# Shaping a minibinder against a bacterial DUF3126 protein

The binder covered a sheet surface on its target, a bacterial DUF3126 domain-containing protein. Aromatic and aliphatic side chains lay there among acidic ones, bordered by a polar loop and an acidic stretch of helix. All structures and binding effects described here came from computation, not from measurement.

Target sequence: MNPYEIKKLNVYFKRMFGSGIDIKPRVNQTDSVEVFINSEFIGLIYKDDEDGEISYNFSMSILNDDL

Starting binder, 91 residues: GKSYYDIIIRIRYEDGTSDYATFSVNADLSYEELKEELKELAEEIKELLKKKGIKVRSVHITPVPSPSGAPPKLSLEEMKQLLREALEALQ

In silico complex, binder last:
């Protein structure tokens, strides 16, 4: 994902989930980015490019121990 | 065939702080086999941290199937070796 896409995702996620959201690029991985809330890692966003049809999937794995 | 996973490592400390790391790996394992290996790795990491005097509450390692179009260059075994080396280097 390029910086422009990351910027748009930041705007979208902040609008949806609040100003504590931060979305950062990953080291050595170009098709996904890391999502934080209040500096805590919460998940990954994957870019899905199906023949130029672009969508983004957010994956959050929730630990039972945190419930 | 090989499968692609994102590996999410989450470390919870006794003082209430946390650390994380993510890796993209290829593995020649079923999802269930991978989960078992990562449980063992989590216990190993916890013990290495305790050996260094670090007060760790828990270590959790979660595999997530990756839909990435670009195959990861890092194997599961290479990831494990990198983690062991990083933990042994702690002061």
């Amino acid at each position: 994902m390029n910086p422009y896409e990351i910027k748009k995702l930041n705007v979208y996620f902040k609008r949806m989930f609040g100003s504590g959201i931060d979305i950062k690029p990953r080291v050595n991985q170009t098709d996904s980015v890391e999502v934080f809330i209040n500096s805590e890692f919460i998940g990954l966003i994957y870019k899905d490019d199906e023949d130029g049809e672009i969508s983004y999937n957010f994956s959050m794995s929730i630990l039972n121990d945190d419930l | 065939g090989k499968s692609y996973y994102d590996i999410i490592i989450r470390i919870r400390y006794e003082d209430g702080t946390s650390d994380y790391a993510t890796f993209s790996v290829n593995a020649d394992l079923s999802y269930e086999e991978l989960k078992e290996e990562l449980k063992e790795l989590a216990e190993e990491i916890k013990e290495l941290l305790k050996k260094k005097g670090i007060k760790v509450r828990s270590v959790h390692i979660t595999p997530v199937p990756s839909p990435s179009g670009a195959p990861p260059k890092l194997s599961l075994e290479e990831m494990k070796q990198l983690l062991r080396e990083a933990l042994e280097a702690l002061q």

The binder met this surface with three strands and a loop. On the first strand, Asp6 paired with target Arg26, Ile8 lay against target Phe41, and Arg10 and Arg12 reached toward the target's C-terminal end. The second strand contributed Tyr20, Thr22 and Ser24, and the third His60.

Each mutant was made from the working design, meaning the best binder up to that point, and compared with it. Changes were dropped unless described as kept. Residues belong to the binder unless marked as the target's.

## 1. Position 71

The first mutant had glycine in place of Pro71, a loop residue with no steady target contact. Its predicted interface was better than the starting one, and it became the working design.

Gly71 only grazed target Asn28 and Gln29, but Pro72 now rested on that asparagine, while the Pro72 backbone and Lys73 hydrogen-bonded to the glutamine. Thr22 and Ser24 each lost a hydrogen bond. Glycine's flexibility probably let its neighbours settle against the target.

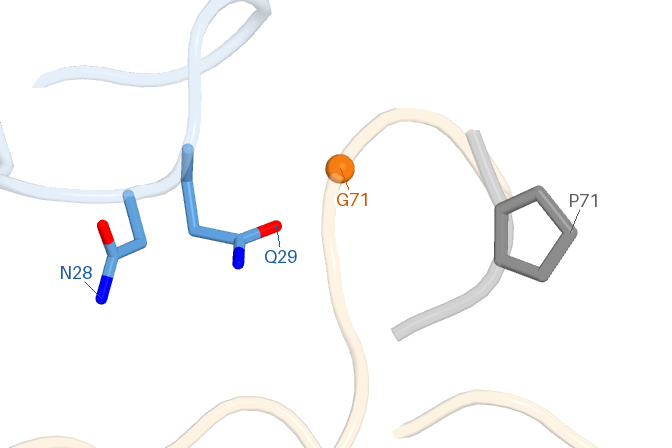
Glycine in place of Pro71 near target Asn28 and Gln29, with the old binder overlaid on the new pose, the old side chain gray, the new residue orange and the target's residues blue. In every panel, a dashed line is a polar contact in that particular model; the text counts only contacts that most of the models share.

## 2. Positions 23, 71 and 72

This mutant had tryptophan in place of Phe23, alanine in place of Gly71 and threonine in place of Pro72. Phe23, on the second strand, had only brushed target Arg26. Together the changes shifted predicted binding unfavorably.

Trp23 remained peripheral, Thr72 lacked proline's contacts, and Lys73 let go of target Gln29. A disturbed loop seemed the likeliest cause.

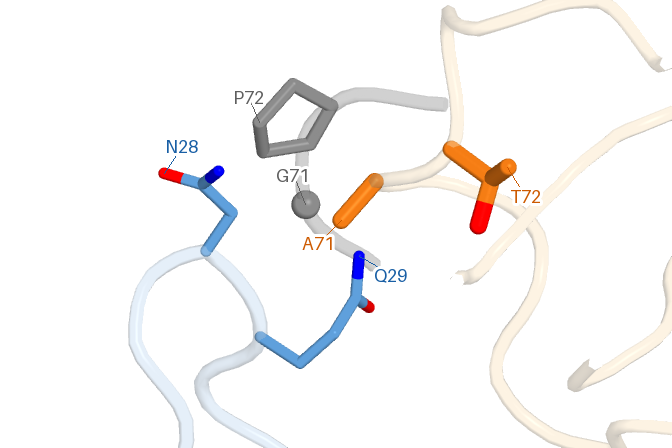
Threonine in place of Pro72 and alanine in place of Gly71, near target Asn28 and Gln29.

## 3. Position 23

Tyrosine in place of Phe23 added a hydroxyl to the ring that skirted target Arg26. The modelled complex was about as tight as before, and phenylalanine stayed.

Tyr23 was just as marginal, suggesting that this position contributed little to the interface.

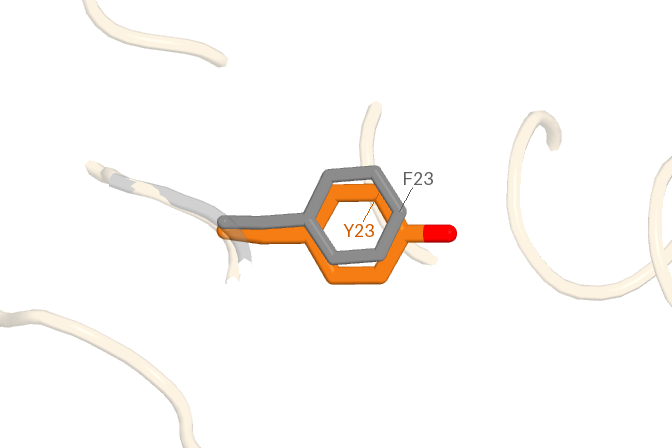
Tyrosine in place of Phe23, with no target residue near enough to draw.

## 4. Positions 23, 66 and 71

Methionine in place of Phe23 came with two loop changes, alanine in place of Ser66 and arginine in place of Gly71. All three old residues had made only glancing contact. The interface was predicted to be worse than the working design's.

Neither Ala66 nor Arg71 held the target steadily. Tyr20 lost target Glu34 and Arg12 lost target Glu40, so the harm may have been indirect.

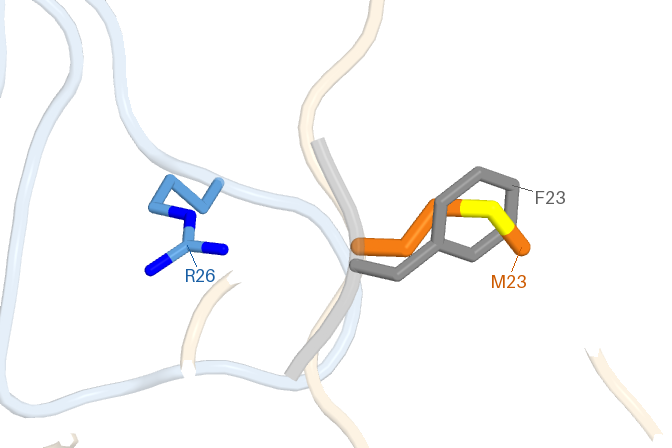
Methionine in place of Phe23, near target Arg26.

## 5. Positions 22 and 24

The second strand received isoleucine in place of Thr22 and alanine in place of Ser24. Thr22 had hydrogen-bonded to target Glu34 and touched target Phe41, while Ser24 had bonded to target Arg26 and touched target Gln29. Computed binding shifted favorably, and both changes were kept.

Ile22 nestled against target Glu34, Phe41 and Leu44, Ala24 still met target Gln29, and Val64 reached target Tyr46. Broader nonpolar contact apparently outweighed two hydrogen bonds, which often earn little where water competes for the same partners.

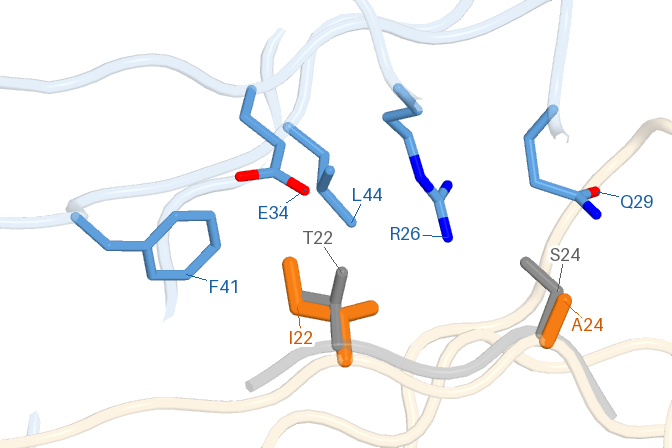
Isoleucine in place of Thr22 and alanine in place of Ser24, with target Arg26, Gln29, Glu34, Phe41 and Leu44.

## 6. Positions 60 and 71

Glutamine in place of His60 was paired with valine in place of Gly71. His60 had leaned on target Leu63 and Asp65, hydrogen-bonding to the latter. The predicted complex was far weaker.

Gln60 retained only target Leu63. Val71 touched target Asn28, but Ala24, Pro72 and Lys73 all lost contacts with target Gln29. Either site could have been responsible.

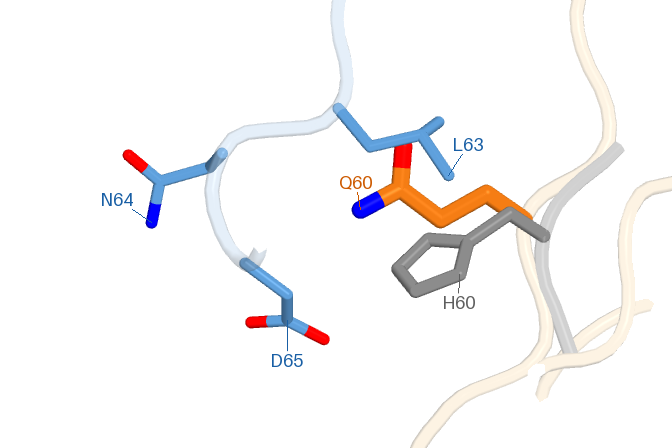
Glutamine in place of His60, beside target Leu63, Asn64 and Asp65.

## 7. Positions 10, 12 and 70

This mutant carried glutamine in place of Arg10, asparagine in place of Arg12 and histidine in place of Ala70, a marginal loop residue. Arg10 had contacted target Ser61 and Leu63, and Arg12 had formed salt bridges with target Glu40 and Asp66. The computed interface was far worse.

His70 gained a hydrogen bond to target Asp31, but Gln10 and Asn12 largely disengaged. Short, neutral side chains probably served this acidic region poorly.

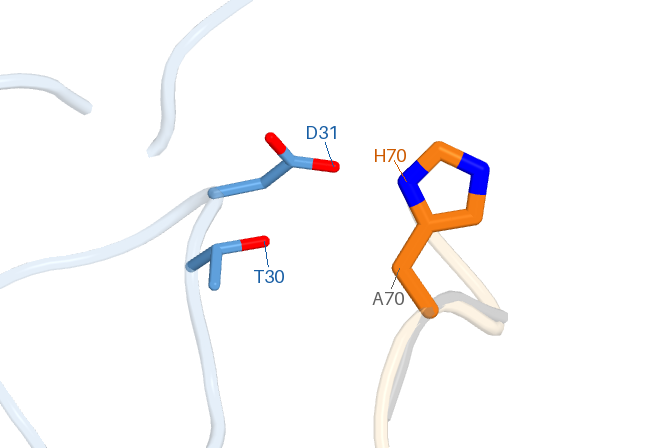
Histidine in place of Ala70, near target Thr30 and Asp31.

## 8. Position 66

Tyrosine in place of Ser66 enlarged a loop residue that had just reached target Tyr46. The change moved predicted binding the unfavorable way.

Tyr66 engaged no better than serine. Arg10 and Ile8 gained contacts, while His60, Pro67 and Lys73 each lost one. In this setting, the ring may have unsettled the loop without finding a partner.

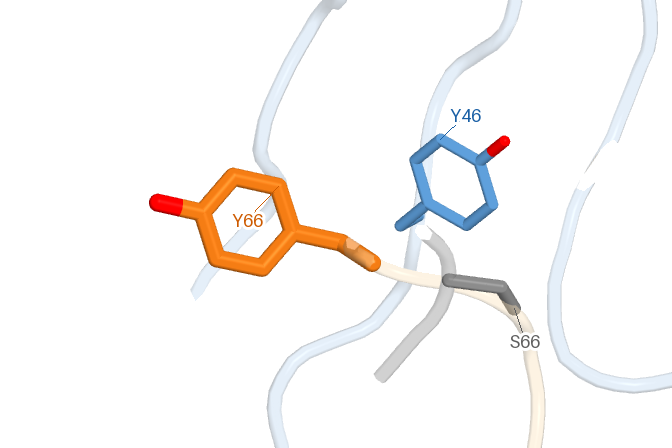
Tyrosine in place of Ser66, near target Tyr46.

## 9. Positions 10, 22 and 72

Glutamine in place of Arg10 came with histidine in place of Ile22 and leucine in place of Pro72. The old residues had sat at target Ser61, Phe41 and Asn28, respectively. The modelled complex was much weaker.

Gln10 and Leu72 stayed engaged. His22 hydrogen-bonded to target Glu34 but missed target Leu44, while Tyr20 lost its own bond to that glutamate and Ile8 left target Phe41. A polar ring plausibly disrupted the nonpolar centre, though it was not tested alone.

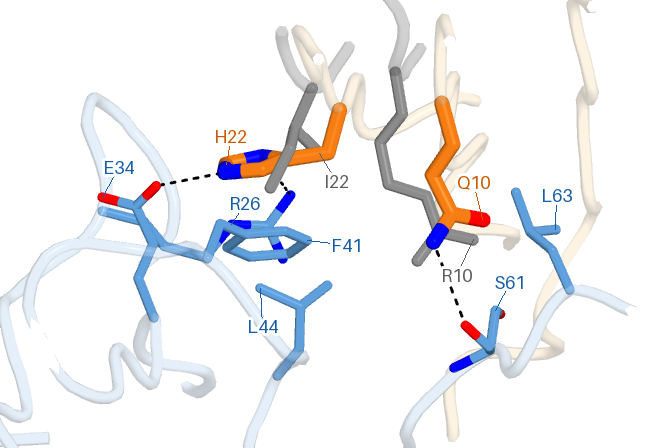
Histidine in place of Ile22 and glutamine in place of Arg10, with target Glu34, Phe41, Leu44, Ser61 and Leu63.

## 10. Position 20

Aspartate in place of Tyr20 replaced a ring that had covered target Glu34, Phe36 and Phe41 and hydrogen-bonded to the glutamate. The predicted interface was far poorer than the working design's.

Asp20 scarcely reached target Phe41, and Arg12 lost its bridge to target Glu40. The likely costs were lost aromatic packing and a negative charge among the target's acids.

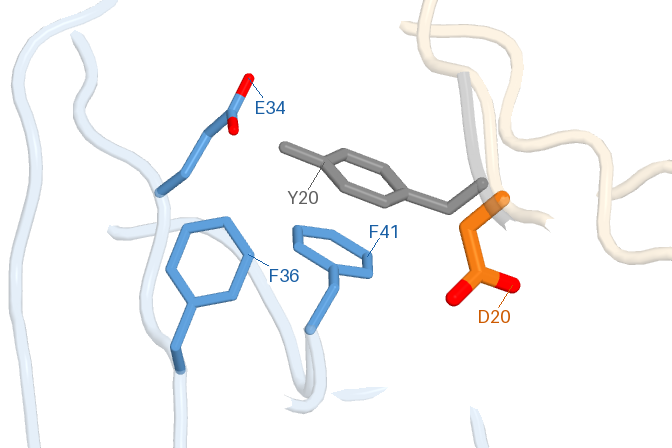
Aspartate in place of Tyr20, facing target Glu34, Phe36 and Phe41.

## 11. Positions 12 and 71

Lysine in place of Arg12, the partner of target Glu40 and Asp66, accompanied valine in place of Gly71. The pair shifted expected binding unfavorably.

Lys12 preserved both salt bridges, whereas Ala24 and Pro72 lost their hold on target Gln29. Mutant 6 had shown the same losses, casting suspicion on the valine they shared.

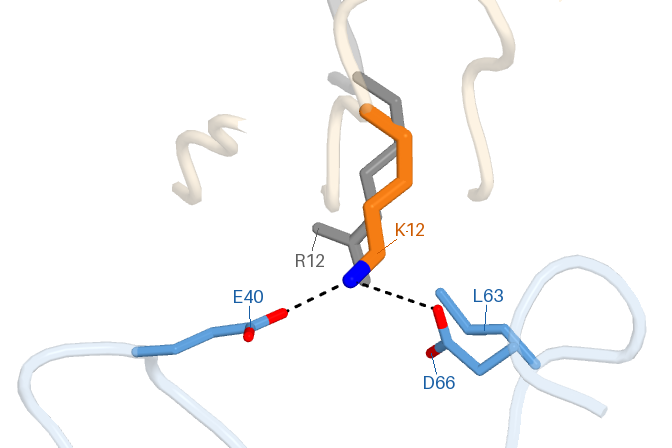
Lysine in place of Arg12, with target Glu40, Leu63 and Asp66.

## 12. Position 6

Glutamate in place of Asp6 lengthened the side chain by one carbon. Asp6 had bridged to target Arg26, lain against target Leu44 and Tyr46, and hydrogen-bonded to that tyrosine. The complex was predicted to be far weaker.

Glu6 retained the salt bridge and packing but not the hydrogen bond, and Val64 and Lys73 also lost contacts. The site seemed to require exact reach as well as charge.

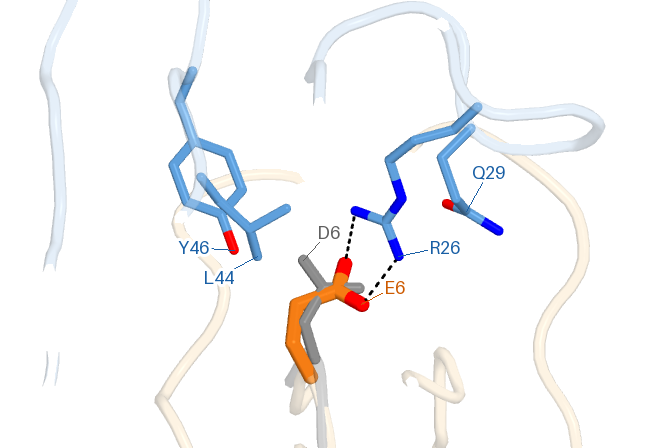
Glutamate in place of Asp6, among target Arg26, Gln29, Leu44 and Tyr46.

## 13. Positions 6 and 72

Leucine in place of Asp6 removed the charge facing target Arg26, and leucine in place of Pro72 altered the loop at target Asn28. The modelled interface was far worse.

Leu6 touched only target Leu44, and Leu72 no longer rested on target Asn28. Leucine can form neither aspartate's salt bridge nor its hydrogen bond, which probably explained much of the decline.

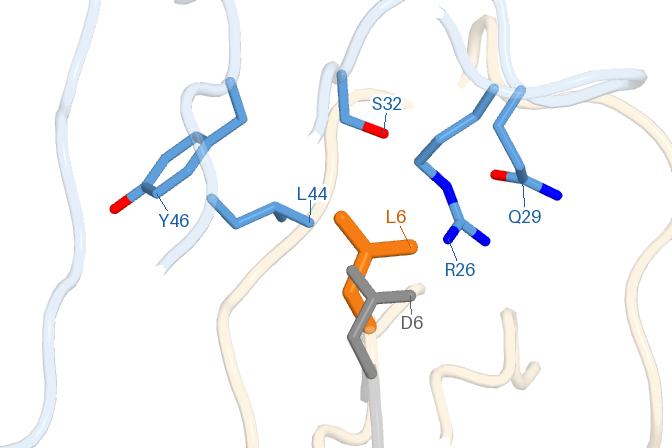
Leucine in place of Asp6, with target Arg26, Leu44 and Tyr46.

## 14. Positions 6, 20 and 72

This mutant combined glutamate in place of Asp6, histidine in place of Tyr20 and leucine in place of Pro72, at the contacts with target Tyr46, Phe36 and Asn28, respectively. Predicted binding fell sharply.

His20 reproduced tyrosine's contacts, but Glu6 again missed the bond to target Tyr46, and Leu72 nearly disengaged. Given mutant 12, the glutamate could have sufficed, leaving histidine's own effect unknown.

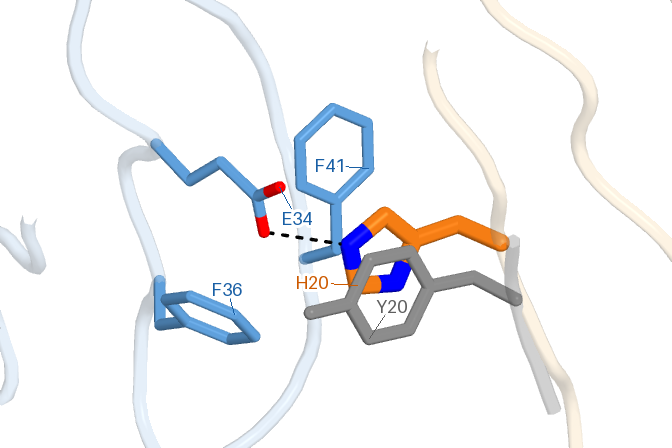
Histidine in place of Tyr20, against target Glu34, Phe36 and Phe41.

## 15. Positions 10 and 67

Lysine in place of Arg10 came with leucine in place of Pro67. Arg10 had bonded to the backbone of target Ser61, and Pro67, in the loop, had rested on target Tyr46. The computed complex was weaker.

Both replacements preserved those interactions, so the contacts offered no clear explanation.

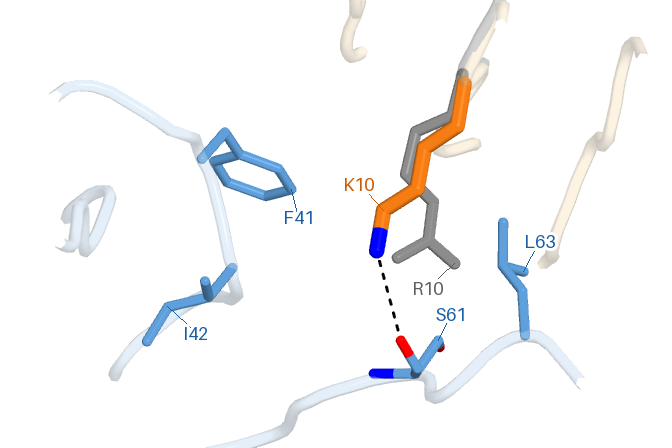
Lysine in place of Arg10, near target Phe41, Ser61 and Leu63.

## 16. Positions 71 and 72

The loop beside target Asn28 and Gln29 received isoleucine in place of Gly71 and leucine in place of Pro72. The predicted interface fell short of the working design's.

Ile71 gained packing and a backbone hydrogen bond with target Asn28, but Leu72 made only faint contact, and Ala24 and Lys73 released target Gln29. The gain apparently did not repay those losses.

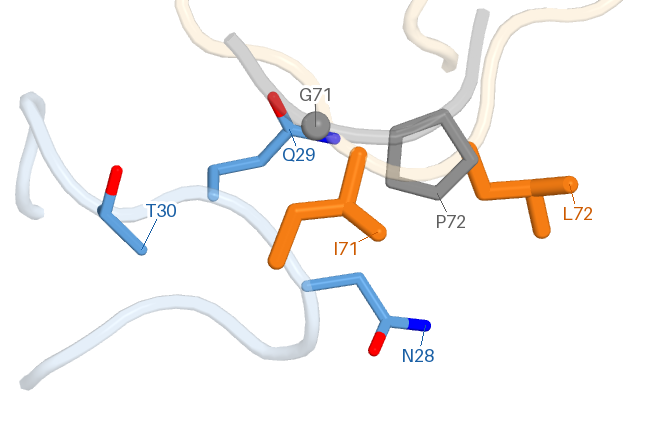
Leucine in place of Pro72 and isoleucine in place of Gly71, beside target Asn28, Gln29 and Thr30.

## 17. Positions 17, 18 and 64

This mutant had serine in place of Thr17, lysine in place of Ser18 and glutamate in place of Val64. The first two, on the second strand, had lacked steady contacts, while Val64, on the third, had touched target Tyr46. Modelled binding shifted favorably, and all three were kept.

Lys18 took over the salt bridge to target Glu40 from Arg12. Glu64 stayed against target Tyr46 and hydrogen-bonded to target Ser59, while Ser17 remained uninvolved. The new polar pairings probably helped, though their shares could not be separated.

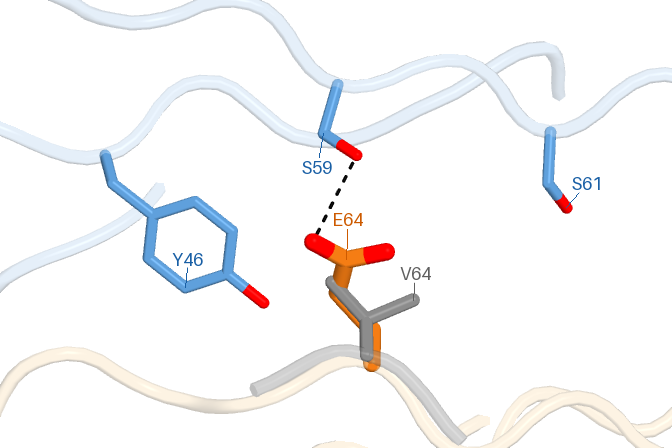
Glutamate in place of Val64, with target Tyr46, Ser59 and Ser61.

## 18. Positions 27, 50 and 66

Valine in place of Ala27 and serine in place of Lys50 accompanied tyrosine in place of Ser66. Ala27, on the second strand, and Lys50, on the first helix, had no steady target contact, and Ser66 had skimmed target Tyr46. The predicted complex was tighter, and all three were kept.

Tyr66 now hydrogen-bonded to target Gln29, Asp31 and Ser32 and pressed against target Asp31 and Tyr46. Val27 and Ser50 stayed outside the interface. The contrast with mutant 8 suggested that tyrosine's fit depended on these companions or on the changes from mutant 17.

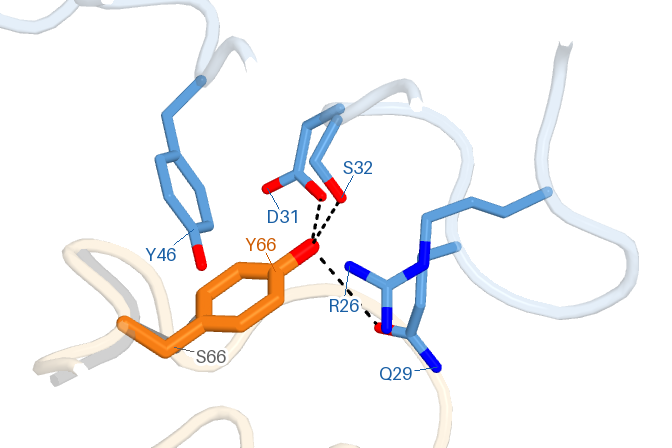
Tyrosine in place of Ser66, among target Gln29, Asp31, Ser32 and Tyr46.

## 19. Position 66

Histidine in place of Tyr66 put a smaller ring between the target's polar loop and its Tyr46. The computed interface was worse, and tyrosine stayed.

His66 still bonded to target Gln29 and Asp31, but lost the bond to target Ser32 and the packing against that aspartate. Tyrosine's longer reach probably suited the site better.

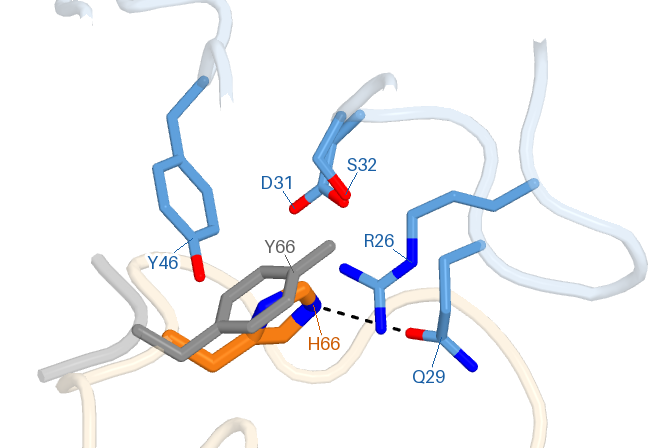
Histidine in place of Tyr66, among target Gln29, Asp31, Ser32 and Tyr46.

## The resulting design

Mutant 18 was the best overall, with a confidently modelled interface and far better predicted binding than the start. Its changed residues were Ser17, Lys18, Ile22, Ala24, Val27, Ser50, Glu64, Tyr66 and Gly71.

Final sequence: GKSYYDIIIRIRYEDGSKDYAIFAVNVDLSYEELKEELKELAEEIKELLSKKGIKVRSVHITPEPYPSGAGPKLSLEEMKQLLREALEALQ

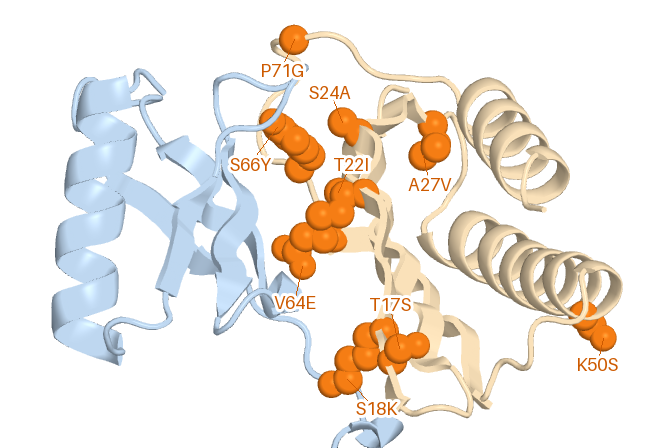
The whole final complex, with the target pale blue, the binder pale orange and side chains that differ from the start as orange spheres.

## What this target wanted from a binder

The predictions favored a nonpolar centre, with Ile8, Ile22 and the ring of Tyr20 covering target Phe36, Phe41 and Leu44. Beside it they favored aspartate at position 6, sized to engage both target Arg26 and Tyr46. Long basic side chains suited positions 10, 12 and 18, facing target Ser61, Asp66 and Glu40, respectively, while His60 and Glu64 supplied hydrogen bonds to target Asp65 and Ser59.

In the loop, the predictions favored Gly71 followed by Pro72, and tyrosine at 66 only where the surrounding design let it reach the target's polar loop. The clearest things to avoid were a longer acid at 6 and aspartate at 20. Combined changes also argued, less directly, against leucine at 6, short neutral residues at 10 and 12, histidine at 22, glutamine at 60 and larger residues at 71.